Engineer: A methionine stands out among the glycines and alanines of a helix in our target, a Bet v I/Major latex protein domain-containing protein from Oryzeae. We start with a 64-residue minibinder.

Target: MAPVCISDERAVAVSAERLWKVILDAPAMAKVCAGLVDAVEVEGDGGPGTINTLKLNPAAEAGSIYKTRLVARDDASHTLKSEVLEAQSKVGKKLKSHSLESKLEAAGDGACVARLRVECELEEDGGALSPEQEKAIAGGYFGMLGMIEAYLVAHPEEYA

Starting binder: SKSLEELFYRLFKRFMRELAEEVDRRAREGASERSLFEFMRRYVRPFLSFMKGFLDFFFFVFDD

Predicted complex (target, then binder):
Amino acid sequence: MAPVCISDERAVAVSAERLWKVILDAPAMAKVCAGLVDAVEVEGDGGPGTINTLKLNPAAEAGSIYKTRLVARDDASHTLKSEVLEAQSKVGKKLKSHSLESKLEAAGDGACVARLRVECELEEDGGALSPEQEKAIAGGYFGMLGMIEAYLVAHPEEYA
Amino acid sequence: SKSLEELFYRLFKRFMRELAEEVDRRAREGASERSLFEFMRRYVRPFLSFMKGFLDFFFFVFDD
């Protein structure tokens, strides 16, 4: 079966450079997303092969872990591509494979556009994602982006 | 569920506290009313995006 592709984008009220710096600082997510992200474990130097593990507040979901391996990093284009190794959310448990590509494009005046492309394959052959499942996947990524953006707006001196 | 609702409420309070504290700090530093309003506008949109994302991700049709 061909993988399902979800593509979406959001305007972001901070520069691509600031957003790039914070998303590469994986340990900072426990501060930036405090209350939702309890801990971050990093295995690697931030280049391809680096494994990031986000441990979510147990109140969100019991045993919630989000683990990725960085596949590609292009600083010039602000592009990251990651393979999702483990996602203990309800939607993640139904996926045979799951990858994420993100790109930040400058939009002038200290703003950018964050573009997201998710490729996933369901455990059940021939299955398709429902609109609700696609909305949930996008909601997870853009919800977290919202936390990050709010933090950067409130702390203009950080990641300047 | 009740624990997710409580987490959502706690996160909502965190955002409101951060907003209030930053407005107060900027006002004490002499920020104009226009500048404070623009900060609030820039903060609210990503906060609403978080709220929607949280609801979509945690309270979707997978829940049973």
């Amino acid at each position: 079966m061909a993988p399902v592709c979800i593509s979406d984008e959001r305007a972001v009220a901070v520069s691509a450079e600031r957003l790039w710096k914070v998303i590469l600082d994986a340990p900072a997510m426990a501060k930036v997303c405090a209350g939702l992200v309890d801990a971050v474990e990093v295995e690697g130097d931030g280049g391809p092969g680096t494994i990031n593990t986000l441990k979510l507040n147990p109140a969100a979901e019991a045993g919630s872990i989000y683990k990725t391996r960085l596949v590609a990093r292009d600083d010039a284009s602000h592009t990251l591509k990651s393979e999702v190794l483990e996602a203990q959310s309800k939607v993640g448990k139904k996926l045979k494979s799951h990858s994420l590509e993100s790109k930040l494009e400058a939009a002038g005046d200290g703003a950018c556009v964050a573009r997201l492309r998710v490729e996933c394959e369901l455990e059940e052959d021939g299955g398709a994602l429902s609109p609700e499942q696609e909305k949930a996947i996008a909601g997870g990524y853009f919800g977290m982006l919202g936390m990050i953006e709010a933090y950067l707006v409130a702390h203009p001196e950080e990641y300047a | 569920s009740k624990s997710l609702e409580e987490l959502f409420y706690r996160l909502f309070k965190r955002f409101m506290r951060e907003l209030a504290e930053e407005v107060d700090r900027r006002a004490r530093e002499g920020a104009s009313e226009r500048s404070l309003f623009e900060f609030m506008r820039r903060y609210v949109r990503p906060f609403l995006s978080f709220m929607k994302g949280f609801l979509d991700f945690f309270f979707f049709v997978f829940d049973d």

Analyst: That is the target's Met147. Every structure and outcome we discuss is a model's prediction, plausible but unconfirmed by experiment. Each mutant is made from the best design so far, the incumbent, and compared with it.

Engineer: What does P46A do in the binder's second helix?

Analyst: It gives a better predicted binder and becomes the incumbent. Proline lies against the target's Gly146, Glu149 and Ala150; alanine keeps Glu149 and Ala150. Since no contact is added, the benefit may come from restoring the helical backbone hydrogen bond that proline cannot donate.

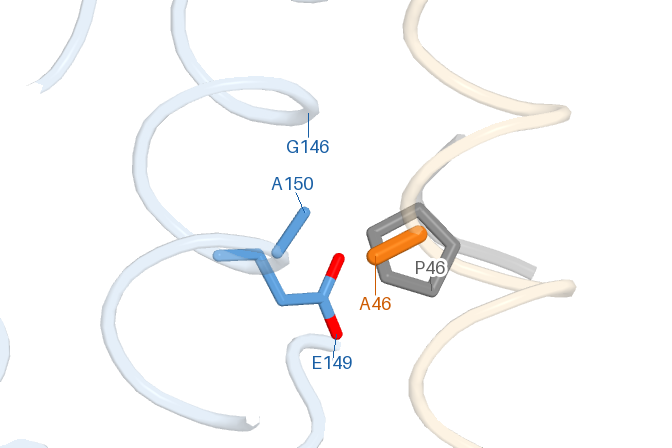
P46A beside target Gly146, Glu149 and Ala150, with the old side chain gray, the new one orange and target residues blue. Only one of the repeated predictions is pictured each time, with dashes for its possible hydrogen bonds; some don't hold up in repeat predictions, and the text doesn't count them.

Engineer: And F57L, farther along that helix?

Analyst: It ranks worse. Phenylalanine reaches the target's Glu61, Ser89, Ala136 and Gly140, while leucine retains only Ala136. A broad ring seems necessary to span this patch.

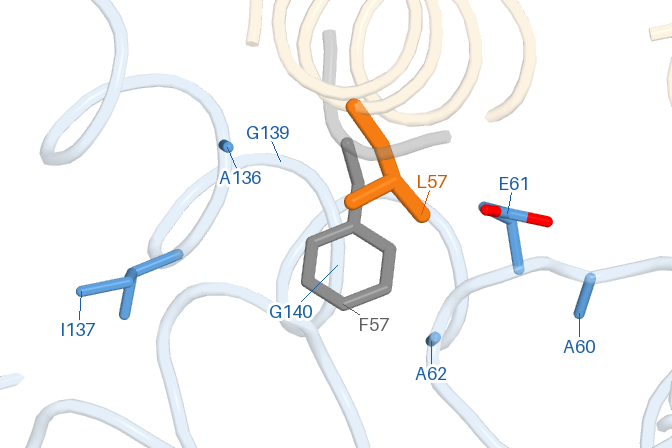
F57L with nearby target residues, including Glu61, Ala136 and Gly140.

Engineer: How about L4F with F15Y, both in the first helix?

Analyst: The pair is expected to be a weaker binder. Position 4 still meets the target's Ala60, and position 15 still meets Met147 and Ala150. Extra bulk or a hydroxyl could be unwelcome on these nonpolar surfaces, but the contacts single out neither mutation.

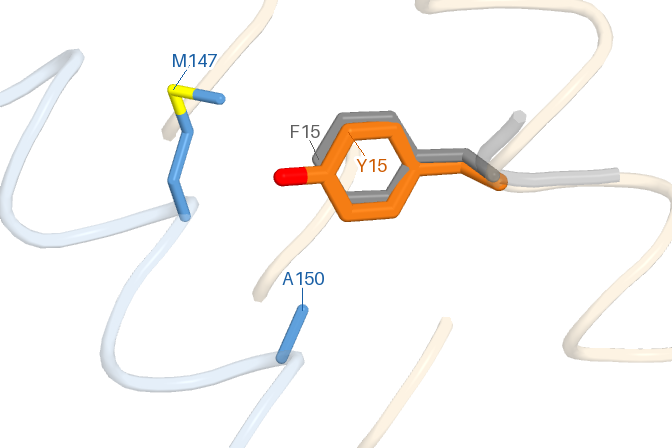
F15Y beside target Met147 and Ala150.

Engineer: What about E18H, also in the first helix?

Analyst: It is predicted to be very damaging. Glutamate rests against the target's Ala154 and hydrogen-bonds to His155, whereas histidine only grazes them. The shorter, stiffer side chain probably cannot reproduce that bond.

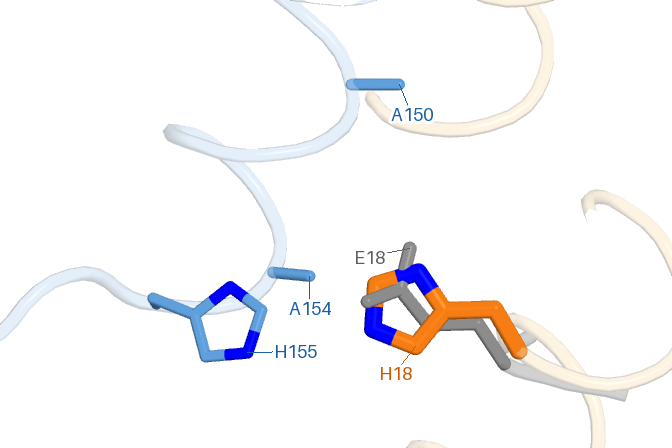
E18H near target Ala150, Ala154 and His155.

Engineer: How does F58V fare, at the end of the second helix?

Analyst: It is a poorer predicted binder. The ring covers the target's Leu36, Ala60 and Glu61, but valine makes no lasting contact, presumably for lack of reach. A new salt bridge from binder Asp64 to target Lys90 does not compensate.

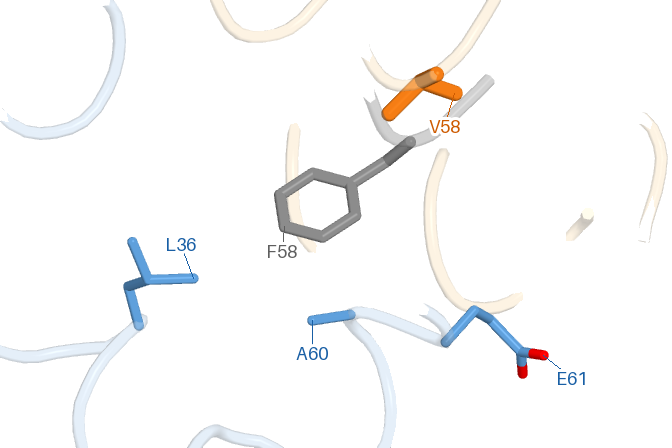
F58V beside target Leu36, Ala60 and Glu61.

Engineer: Suppose we return to position 46 with A46R?

Analyst: That ranks far worse. Alanine sits against the target's Glu149 and Ala150; with arginine, the binder has no reliable placement. Pairing with Glu149 might look attractive, but there is probably too little room for so long a side chain.

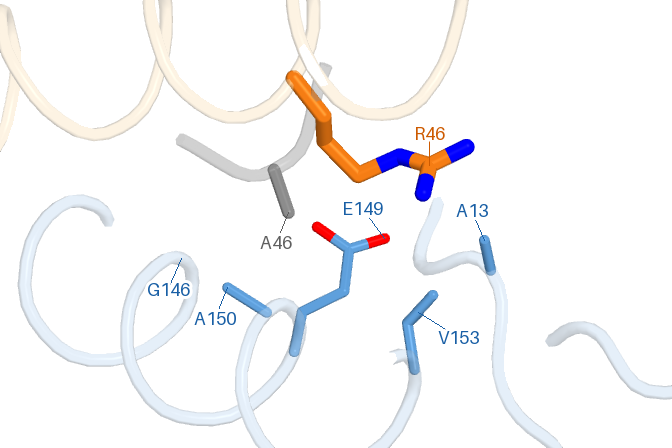
A46R with surrounding target residues, including Gly146, Glu149 and Ala150.

Engineer: What happens with F39W and Y43W together in the second helix?

Analyst: This mutant is expected to be a much weaker binder. Phe39 and Tyr43 cover the target's Val153 and Ala154, with Tyr43 also on Ala150. With both tryptophans, the model cannot settle on a bound arrangement. Crowding is plausible, though either mutation could be responsible.

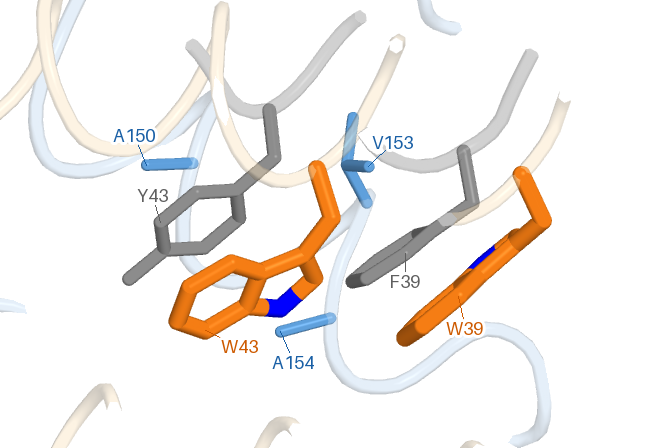
F39W and Y43W near target Ala150, Val153 and Ala154.

Engineer: And A46P combined with F60I in the binder's tail?

Analyst: Together they are predicted to be highly damaging. Proline regains the target's Gly146, and isoleucine adds Ala136 to the existing Glu132 contact, but binder Asp56 loses target Lys135 and binder Phe57 loses Ser89. The first comparison suggests proline contributes to the decline; isoleucine's share is unknown.

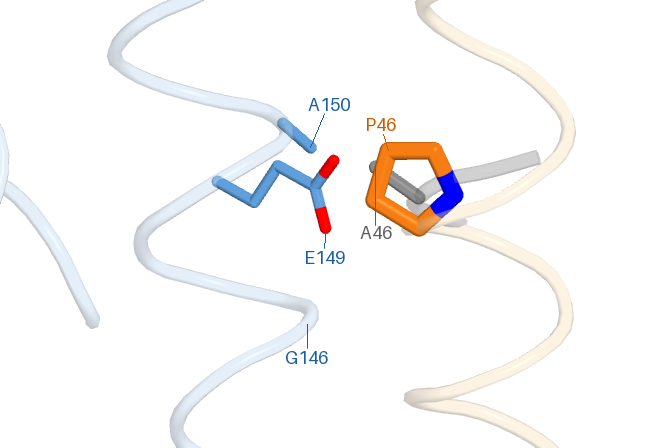
A46P beside target Gly146, Glu149 and Ala150.

Engineer: What does R14N do in the first helix?

Analyst: It ranks worse. Arginine only brushes the target's Val32, Ala34 and Met147, and asparagine has no persistent partner. Binder Glu18, Phe57 and Phe58 also lose contacts, so the long side chain may help seat the binder.

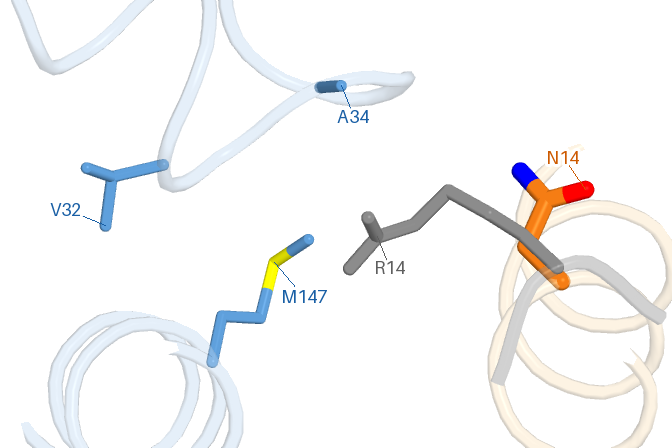
R14N near target Val32, Ala34 and Met147.

Engineer: How about L7K, earlier in that helix?

Analyst: The result is a much poorer predicted binder. Leucine nestles against the target's Asn57, Ala59 and Ala60. Lysine trades these for a salt bridge to Glu61, and binder Phe58 also loses Ala60. An exposed charge pair apparently cannot replace that nonpolar fit.

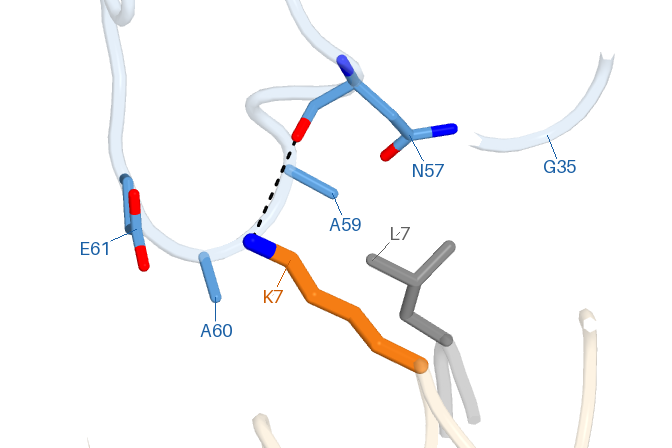
L7K with target Gly35, Asn57, Ala59, Ala60 and Glu61.

Engineer: What about L36I in the second helix with F62E in the tail?

Analyst: The combination is predicted to be advantageous and takes over as incumbent. Binder position 36 has no regular target contact either way. Phe62 touches the target's Lys90 and hydrogen-bonds to it through backbone; glutamate stays against Lys90 and adds a salt bridge to Lys94. Binder Phe60 now makes a backbone hydrogen bond to Lys90, and binder Ser49 bonds to the backbone of target Phe142. An acid suits those lysines, although this mutant cannot separate the two mutations.

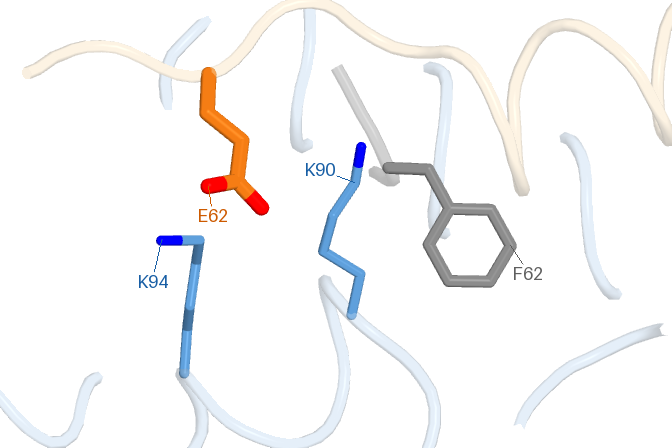
F62E near target Lys90 and Lys94, with the old binder overlaid on the new pose.

Engineer: Then what does E62L do?

Analyst: It is expected to be a weaker binder. Leucine gives up both target lysines, and the new hydrogen bonds from binder Ser49 and Phe60 disappear. Since Ile36 remains, this supports a contribution from glutamate itself, probably as an anchor for the tail.

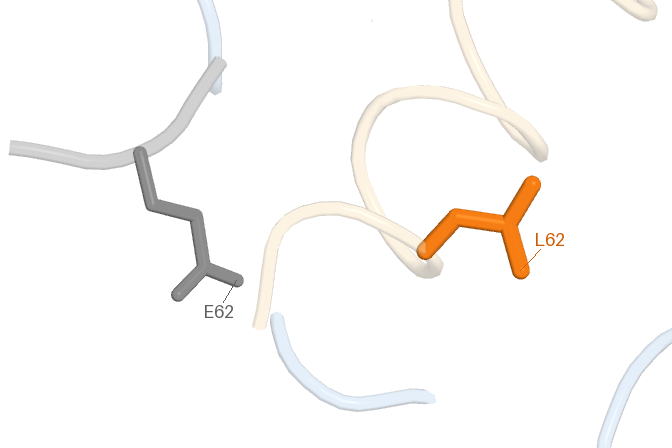
E62L with the old binder overlaid on the new pose and no target residue close enough to draw.

Engineer: And Y43F together with E62F?

Analyst: They rank worse. Without its hydroxyl, position 43 still covers the target's Ala150 and Ala154. Phe62 loses Lys90 and Lys94, and the same hydrogen bonds vanish. That resembles the leucine mutant, but a cost from Y43F cannot be excluded.

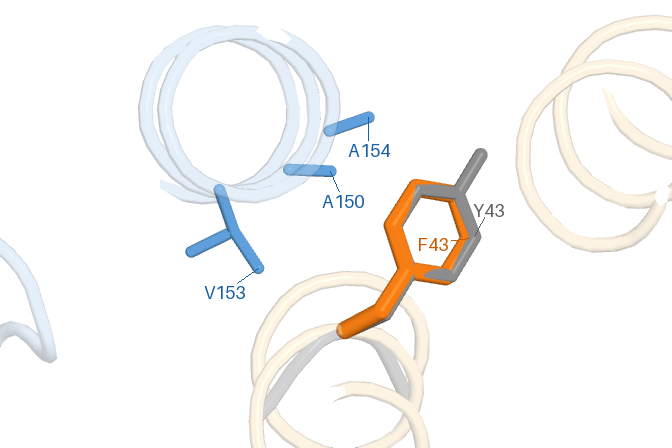
Y43F beside target Ala150, Val153 and Ala154.

Engineer: How does A46V fare?

Analyst: It is a far poorer predicted binder. Valine keeps the target's Glu149 and Ala150, but binder Ser49 loses its bond to Phe142 and binder Leu7 loses Asn57. Given the proline and arginine results, this spot likely needs something both small and comfortable in a helix, which branched valine is not.

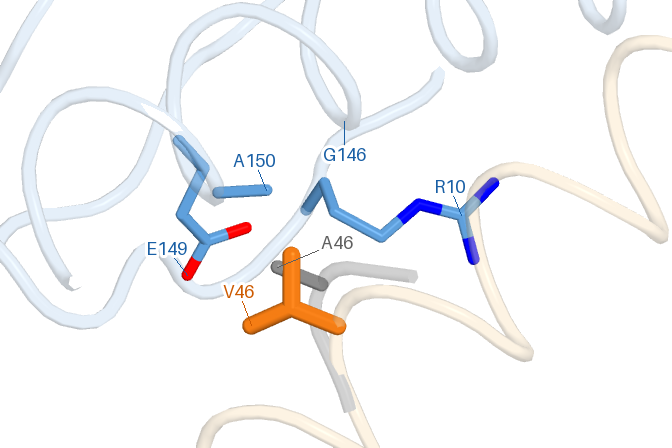
A46V with target Arg10, Gly146, Glu149 and Ala150.

Engineer: What about S3R, near the binder's start?

Analyst: It is predicted to be tolerated, ranking about level, so the incumbent stays. Both side chains touch the target's Ala59, and this edge position probably leaves room for arginine. Binder Phe57 loses Val91 and binder Phe60 loses its bond to Lys90, without evident cost.

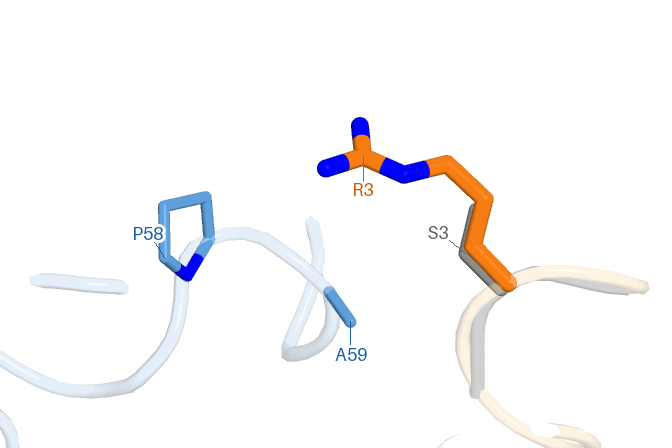
S3R beside target Pro58 and Ala59.

Engineer: And F60Y in the tail?

Analyst: The ranking is essentially unchanged, and the incumbent holds. Tyrosine preserves the backbone bond to the target's Lys90 and the contacts with Lys90, Val91, Glu132 and Ala136, while adding Gln133. The shared ring seems to matter more than the hydroxyl.

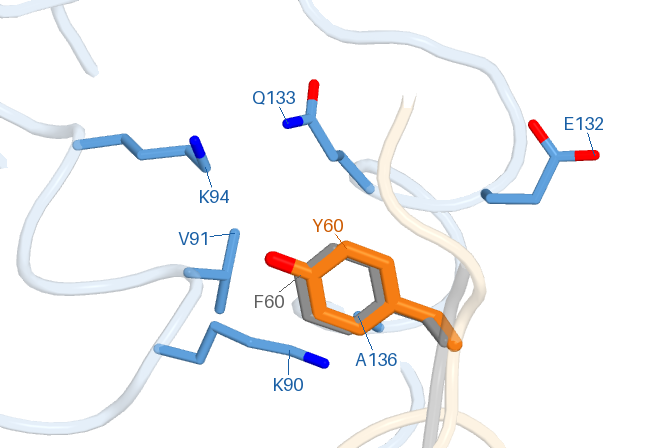
F60Y among target Lys90, Val91, Lys94, Glu132, Gln133 and Ala136.

Engineer: Which design is best overall?

Analyst: The one carrying L36I, P46A and F62E. It is expected to be a stronger binder than the starting design, and its interface is modelled with confidence.

Final binder: SKSLEELFYRLFKRFMRELAEEVDRRAREGASERSIFEFMRRYVRAFLSFMKGFLDFFFFVEDD

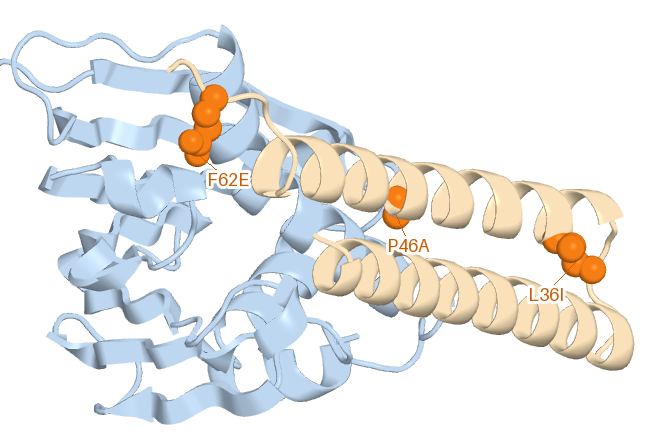
The whole final complex, with the target pale blue, the binder pale orange and side chains that differ from the start as orange spheres.

Engineer: So what does this target want from a binder?

Analyst: The predictions favor close nonpolar coverage with well-placed polar partners. Binder Phe15 and Phe50 cover the target's Met147, while Phe39 and Tyr43 lie over the helical stretch from Ala150 to Ala154, with little Ala46 alongside. Binder Leu7 suits the target's Ala59 and Ala60, and the rings of Phe57 and Phe58 reach surfaces that smaller replacements miss. Position 60 accepts phenylalanine or tyrosine, and position 3 serine or arginine.

Among the binder's charged residues, the predictions favor keeping Arg14 and Glu18, and placing Glu62 by the target's Lys90 and Lys94. They disfavor proline, valine or arginine at 46, paired tryptophans at 39 and 43, lysine at 7, and a hydrophobic replacement for the acid at 62.